# Fitting a nanobody to a DUF2268 protein

The surface our nanobody covers is a patch of helices and loops on a DUF2268 domain-containing protein from Bacillaceae, where charged, aromatic and aliphatic side chains lie close together.

The target sequence: MTVVQTDQWLLQTNSNPLQICQKLKTSFSGFSTEDIYNLLTSYGMFRKPMKDCLEYVTSWRKQNLWNMIRKQFSKLRQKWNGPDIPIYIFPSDPLNKQLRIYHNGKSGLAFRNQIFLFISPKTTKQEIIALFTHEYNHVCRLTQYRKEESEYTLLDTIILEGLAENGVREQLGNAYLANWTNKYHAHQLKRFWKRMILPAISIPIHHRKHDVLLYGSYLYPKMLGYAVGYDVVYQYLTINNLTVKDIIPLSSETIAQLNDH

The starting nanobody (VHH): QLQLVETGGGLVKPGGSLRLSCVVSGFSAFFGWDAWVRQAPGKELEWVSDIYILGRYIYYADSVKGRFTISTDNAKNTLYLQMSSLKPEDTAVYYCARMVTENREVHFYWGQGTQVTVSS

All structures and effects on binding here are computed predictions, not laboratory measurements. Numbering runs sequentially along each chain, without an antibody scheme.

At the start, the binder's CDR1 and CDR2 loops meet target residues H206 to R208, while CDR3 reaches target S42, N96, D211 and Y215. Each step changes the best design so far and is judged against it.

## Step 1: W33D+R104I

Problem: Binder W33, in CDR1, rests against target H206, H207 and R208. Binder R104, in CDR3, forms a salt bridge with target E135, touches Y215 and hydrogen-bonds to Y226. Would W33D+R104I be a gain or a loss for binding?

Solution: A large predicted loss, so we keep the starting design. The variant cannot be placed reliably on the target. Losing either the broad ring or arginine's polar contacts could be responsible.

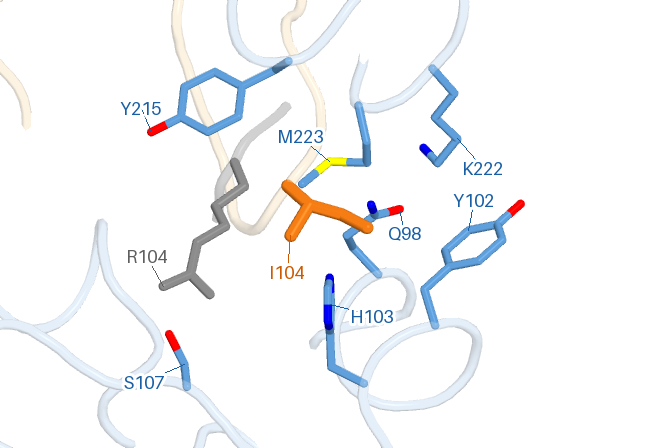
R104I, overlaid on the earlier pose, with the old side chain gray, the new one orange and target residues including H103, Y215 and M223 blue. In every panel, a dashed line is a polar contact in that particular model; the text counts only contacts that most of the models share.

## Step 2: W33D+Y57H

Problem: Binder W33 covers target H206 to R208, and binder Y57, in CDR2, also leans on H206. How's binding affected by W33D+Y57H?

Solution: Very negatively, in the prediction, and no dependable complex emerges. Suspicion falls on W33D, shared with step 1, since a small acid cannot cover what tryptophan does, but neither step isolates it.

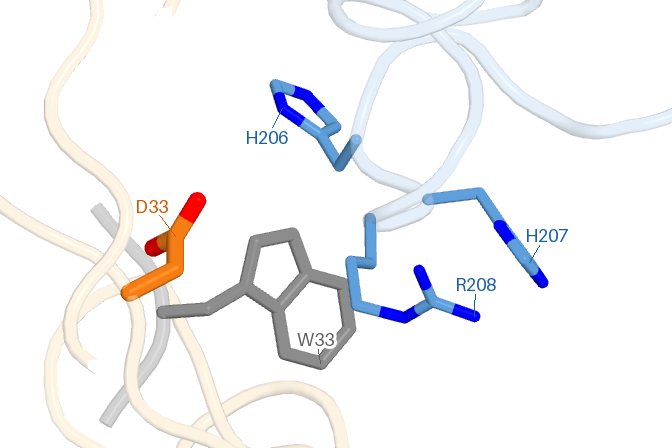
W33D beside target H206, H207 and R208.

## Step 3: F30W

Problem: Binder F30, in CDR1, has no consistent contact with the target. Should F30W be considered a gain-of-binding variant?

Solution: No, it is predicted to lose binding. The tryptophan finds no steady partner either, and the binder shifts. Its W33 leaves target H206, its E102 leaves target S42, and its R104 trades the salt bridge with target E135 for a hydrogen bond to target H103. The larger ring may disturb the interface indirectly.

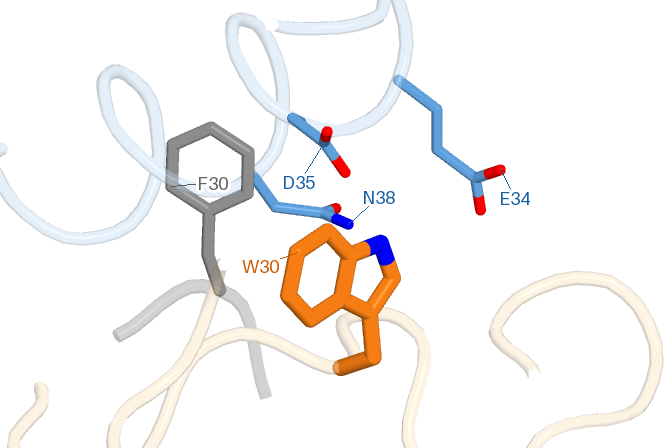
F30W near target E34, D35 and N38, with the old binder overlaid on the new pose.

## Step 4: M99Y

Problem: Binder M99, in CDR3, lies against target R208. Is M99Y a better binder, a worse binder, or equivalent?

Solution: A worse binder, as modelled, with no trustworthy placement. A rigid ring probably fits this space less easily than flexible methionine.

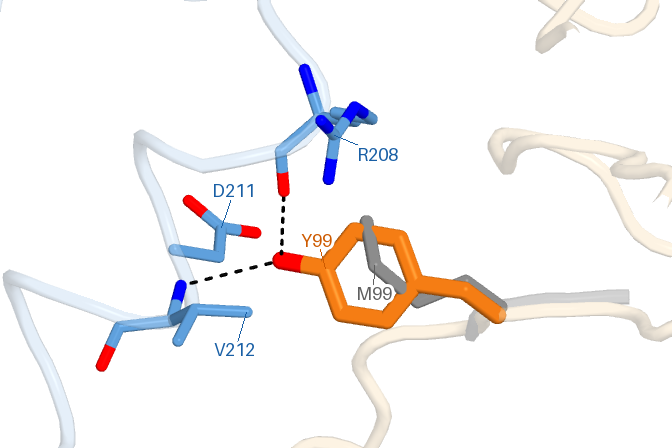
M99Y with target R208, D211 and V212.

## Step 5: N103F+V106Q

Problem: In CDR3, binder N103 hydrogen-bonds backbone to backbone with target S42, and also to N96 and the backbone of G44. Binder V106 sits against target D211 and V212. Would N103F+V106Q be a gain or a loss?

Solution: A large computed loss, leaving the binding arrangement uncertain. Phenylalanine may be too bulky, or polar glutamine may suit target V212 poorly; we cannot separate the two.

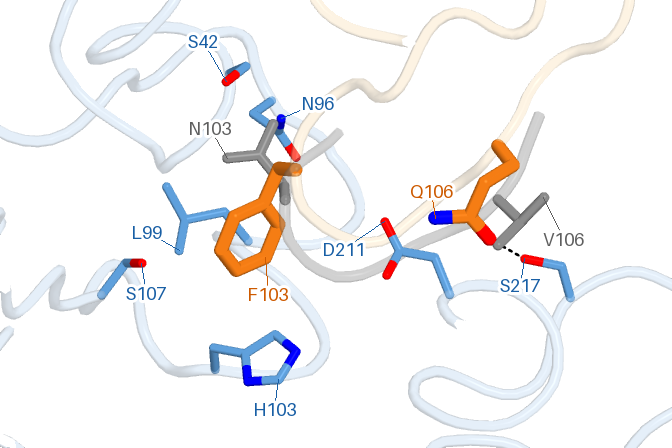
N103F+V106Q among target S42, N96, L99 and D211.

## Step 6: Y57R

Problem: The ring of binder Y57 meets target H206. How's binding affected by Y57R?

Solution: Negatively, the prediction says. Arginine still touches target H206, but binder W33 loses its contact with target H207. An aromatic ring is plausibly the better neighbour for histidine here.

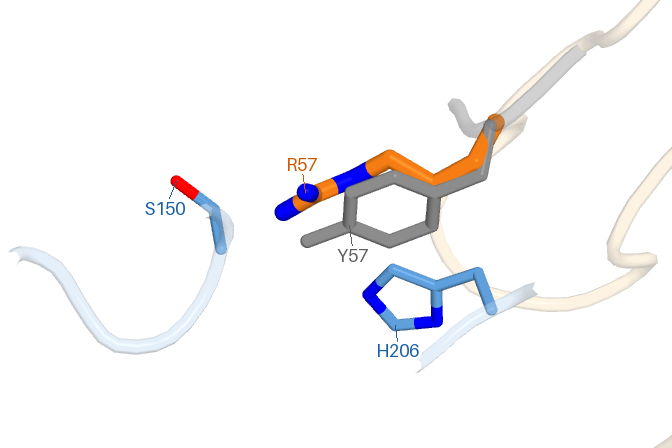
Y57R near target S150 and H206, with the old binder overlaid on the new pose.

## Step 7: F27D+N103S

Problem: Binder F27, in CDR1, has no lasting target contact, while binder N103 bonds to target S42, G44 and N96. Should F27D+N103S count as a gain-of-binding variant?

Solution: No, it loses predicted binding. Serine keeps only the bond to target N96, and binder R104 gains target W180 while losing E135. The missing bonds to the target's backbone are a plausible cause, though F27D could also unsettle CDR1.

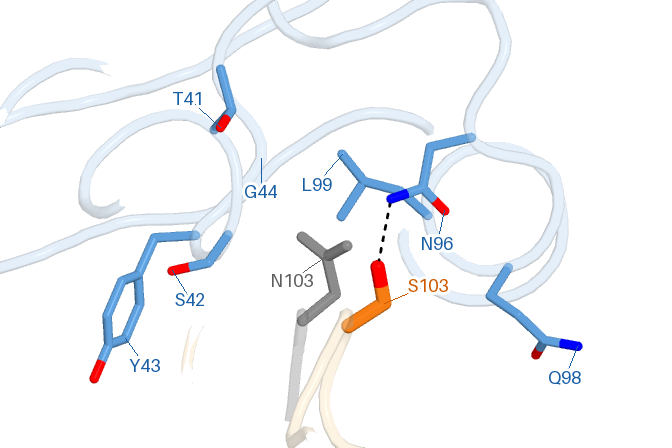
N103S with target S42, G44 and N96.

## Step 8: T101R

Problem: Binder T101, in CDR3, hydrogen-bonds to target D211 and nestles against both D211 and Y215. Evaluate T101R: better binder, worse binder, or equivalent?

Solution: A far worse binder by prediction, without a reliable pose. Arginine beside an aspartate sounds attractive, but this position probably lacks room for such a long side chain.

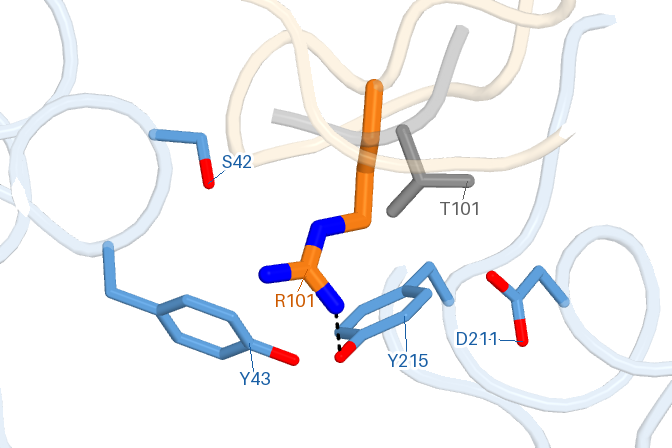
T101R among target S42, Y43, D211 and Y215.

## Step 9: W33E+M99D

Problem: Binder W33 and M99 both touch the positively charged target R208. Would W33E+M99D be a gain or a loss?

Solution: A large predicted loss, with no credible placement. Binder D50 already pairs with that arginine, so two more acids may crowd like charges together while giving up nonpolar surface.

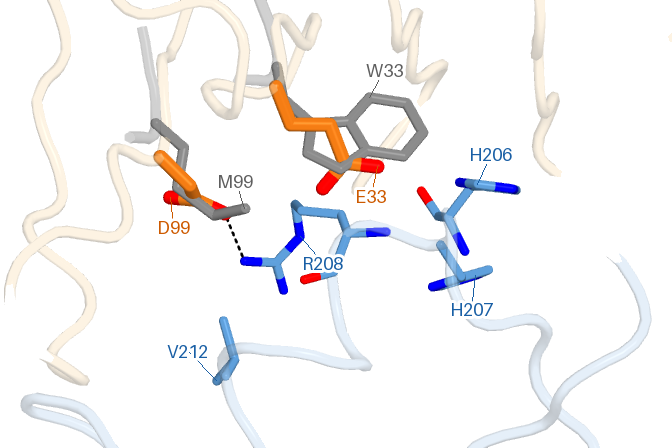
W33E+M99D near target H206, H207, R208 and V212.

## Step 10: N103D

Problem: Binder N103 bonds to target N96 and the backbones of S42 and G44. How's binding affected by N103D, which keeps nearly the same shape?

Solution: Very negatively, as computed, and the complex is no longer well defined. Aspartate cannot donate side-chain hydrogen bonds, and its charge is costly to remove from water. That charge is the likely difficulty.

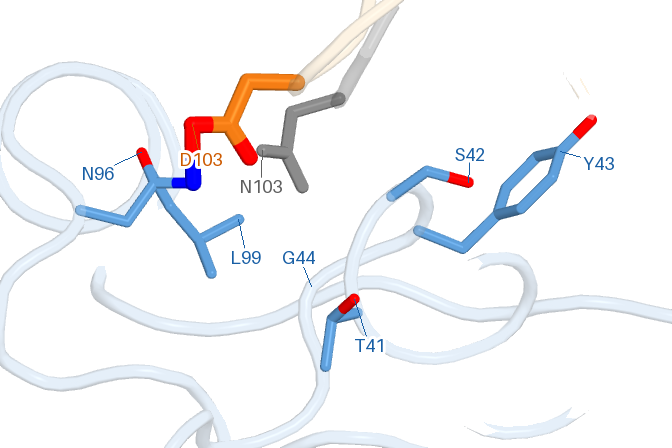
N103D among target S42, G44, N96 and L99.

## Step 11: R104P

Problem: Binder R104 reaches target E135, Y215 and Y226. Should R104P be considered a gain-of-binding variant?

Solution: No, it is expected to lose binding, and its position on the target is unclear. Proline has little reach and restricts the backbone, either of which could hurt CDR3.

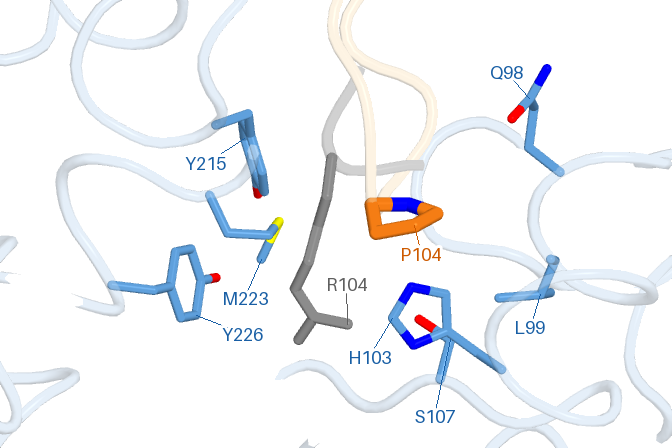
R104P with target H103, Y215 and Y226.

## Step 12: F31M+V106R

Problem: Binder F31, in CDR1, only grazes target L39, and binder V106 contacts target D211 and V212. Is F31M+V106R better, worse, or equivalent?

Solution: Far worse in predicted binding, so the starting design remains the best design so far. There is no dependable structure to inspect. Arginine may overfill valine's place, but F31M could contribute too.

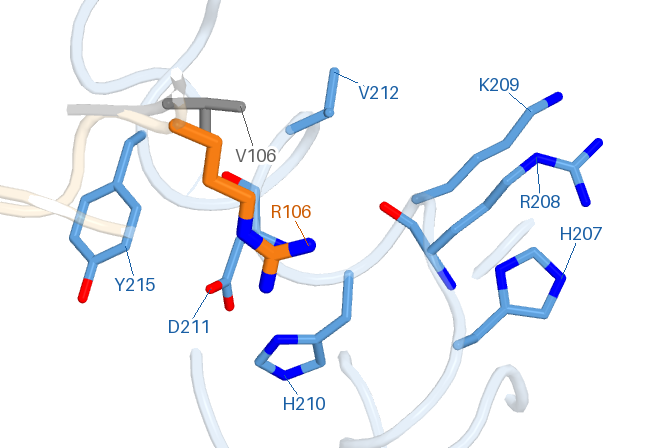
V106R, overlaid on the earlier pose, near target D211, V212 and Y215.

## Step 13: W33Y+G55S

Problem: Binder W33 lies along target H206 to R208, while binder G55, in CDR2, has no regular partner. Would W33Y+G55S be a gain or a loss?

Solution: A predicted gain, and both changes are carried forward. Tyrosine keeps the packing and adds hydrogen bonds to the backbone of target H206 and H207; serine just brushes H206. Binder F30 and F31 now meet target N38 and Y43, respectively, although binder R104 loses its salt bridge to target E135. A ring bearing a hydroxyl seems well suited to this target loop, but the credit belongs to the pair.

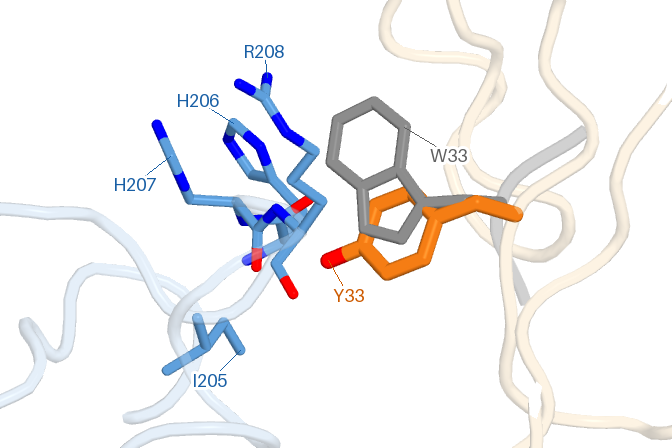
W33Y beside target I205, H206, H207 and R208.

## Step 14: L54R

Problem: Binder L54, in CDR2, makes no persistent contact with the target. How's binding affected by L54R?

Solution: Positively, in the prediction, making this the best design so far. Arginine forms a salt bridge with target D35. Its length and charge apparently extend the interface without sacrificing an existing contact.

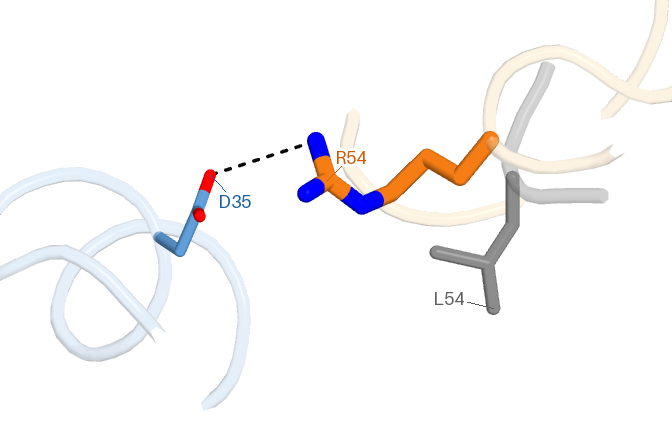
L54R with target D35.

## Step 15: M99R+N103Y

Problem: Binder M99 now only skims target R208 and V212, and binder N103 bonds to the backbones of target S42 and G44. Should M99R+N103Y count as a gain-of-binding variant?

Solution: No, predicted binding falls sharply, and the pair is dropped. Arginine forms a salt bridge with target D211 and bonds to the H207 backbone. Tyrosine spreads over target Y43, Q98 and L99 and bonds to G44, N96 and H103. But the binder shifts, losing its backbone bond to target S42, its salt bridge to D35, and the packing of binder F31 and F108 on target Y43 and V212. The new contacts seem to come at the expense of the overall fit.

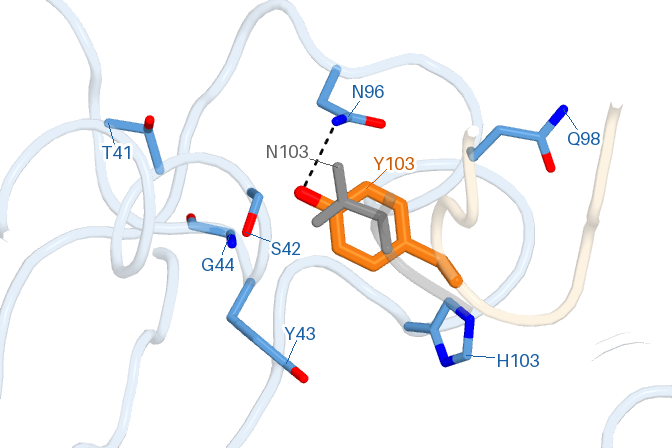
N103Y among target Y43, G44, N96, Q98 and H103.

## Step 16: N103V+R104M

Problem: Binder N103 holds the backbones of target S42 and G44, and binder R104 now rests on target W180 and Y215. Evaluate N103V+R104M: better binder, worse binder, or equivalent?

Solution: A better binder, as modelled, and we keep both changes. Valine gives up target G44 but preserves the backbone bond to S42 and touches L99. Methionine settles among target H103, W180, Y215 and Y226, and binder E105 gains a hydrogen bond to target Q98. Compact valine and flexible, uncharged methionine plausibly suit these largely nonpolar neighbours, though neither is tested alone.

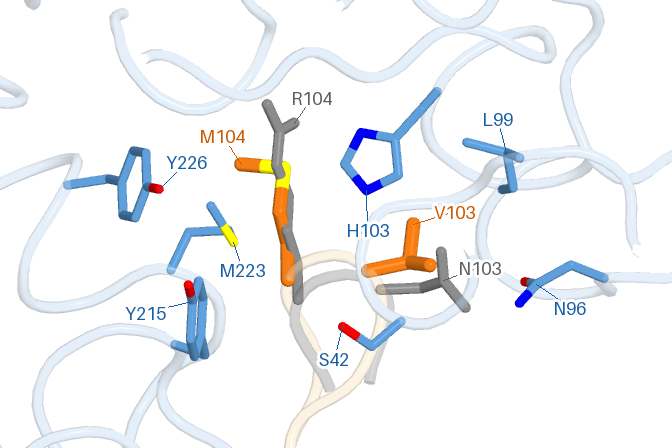
N103V+R104M with target S42, L99, H103, Y215 and Y226.

## Step 17: Y52L

Problem: Binder Y52, in CDR2, presses against target H206. Would Y52L be a gain or a loss?

Solution: Neither one: predicted binding is about the same, and Y52 stays. Leucine hardly reaches target H206, but binder Y33 regains packing on H206 and H207 and a bond to the H206 backbone, while binder M104 loses target H103. These differences may cancel.

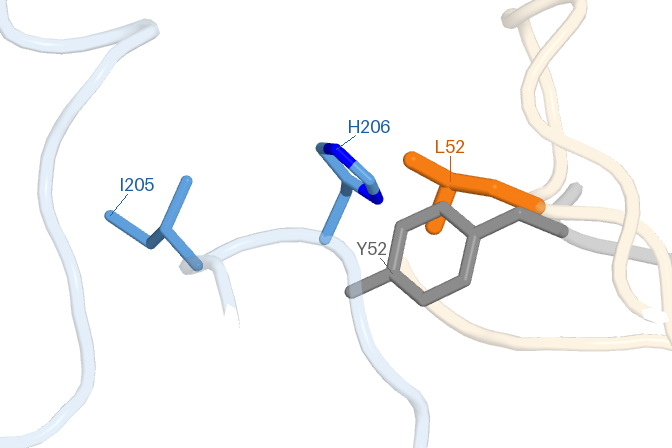
Y52L beside target I205 and H206.

## What this target wants

The best design overall carries W33Y+L54R+G55S+N103V+R104M. It is predicted to bind far better than the start, with a confidently modelled interface.

Its sequence: QLQLVETGGGLVKPGGSLRLSCVVSGFSAFFGYDAWVRQAPGKELEWVSDIYIRSRYIYYADSVKGRFTISTDNAKNTLYLQMSSLKPEDTAVYYCARMVTEVMEVHFYWGQGTQVTVSS

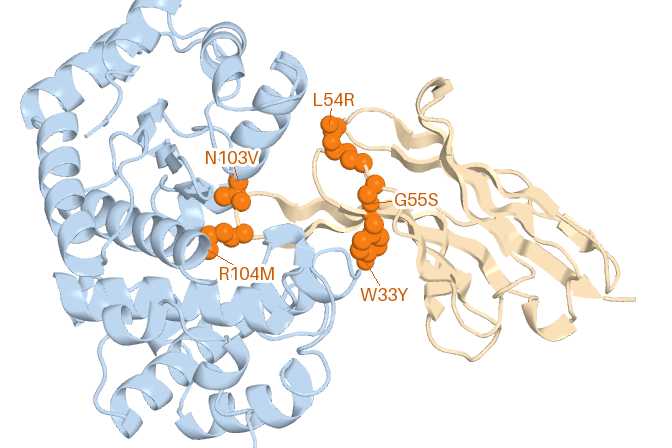
The final complex, with the target pale blue, the binder pale orange and side chains that differ from the start as orange spheres.

In the binder's CDR3, the predictions favor small, polar T101 against target D211 and Y215; a compact, uncharged residue at 103 that keeps the backbone bond to target S42; and flexible, nonpolar M104 among the target's aromatic rings. Binder V106 and F108 cover target V212, while binder E102 and E105 make polar contacts with target R47 and Q98, respectively.

Elsewhere, they favor aromatic binder residues at 33 and 57 along target H206 to R208, with leucine tolerated at binder position 52. Binder W47 and D50 also support target R208, binder F30 and F31 lie against target L39, and binder R54 supplies a positive partner for target D35.

The predictions argue against extra bulk at binder positions 30, 99 and 101, aspartate at 103 and proline at 104. Acids at 33, large rings at 103 and long polar side chains at 106 also look unfavorable, though that evidence comes only from paired changes. A nearby opposite charge seems worth reaching for only where the new side chain has room and displaces nothing useful.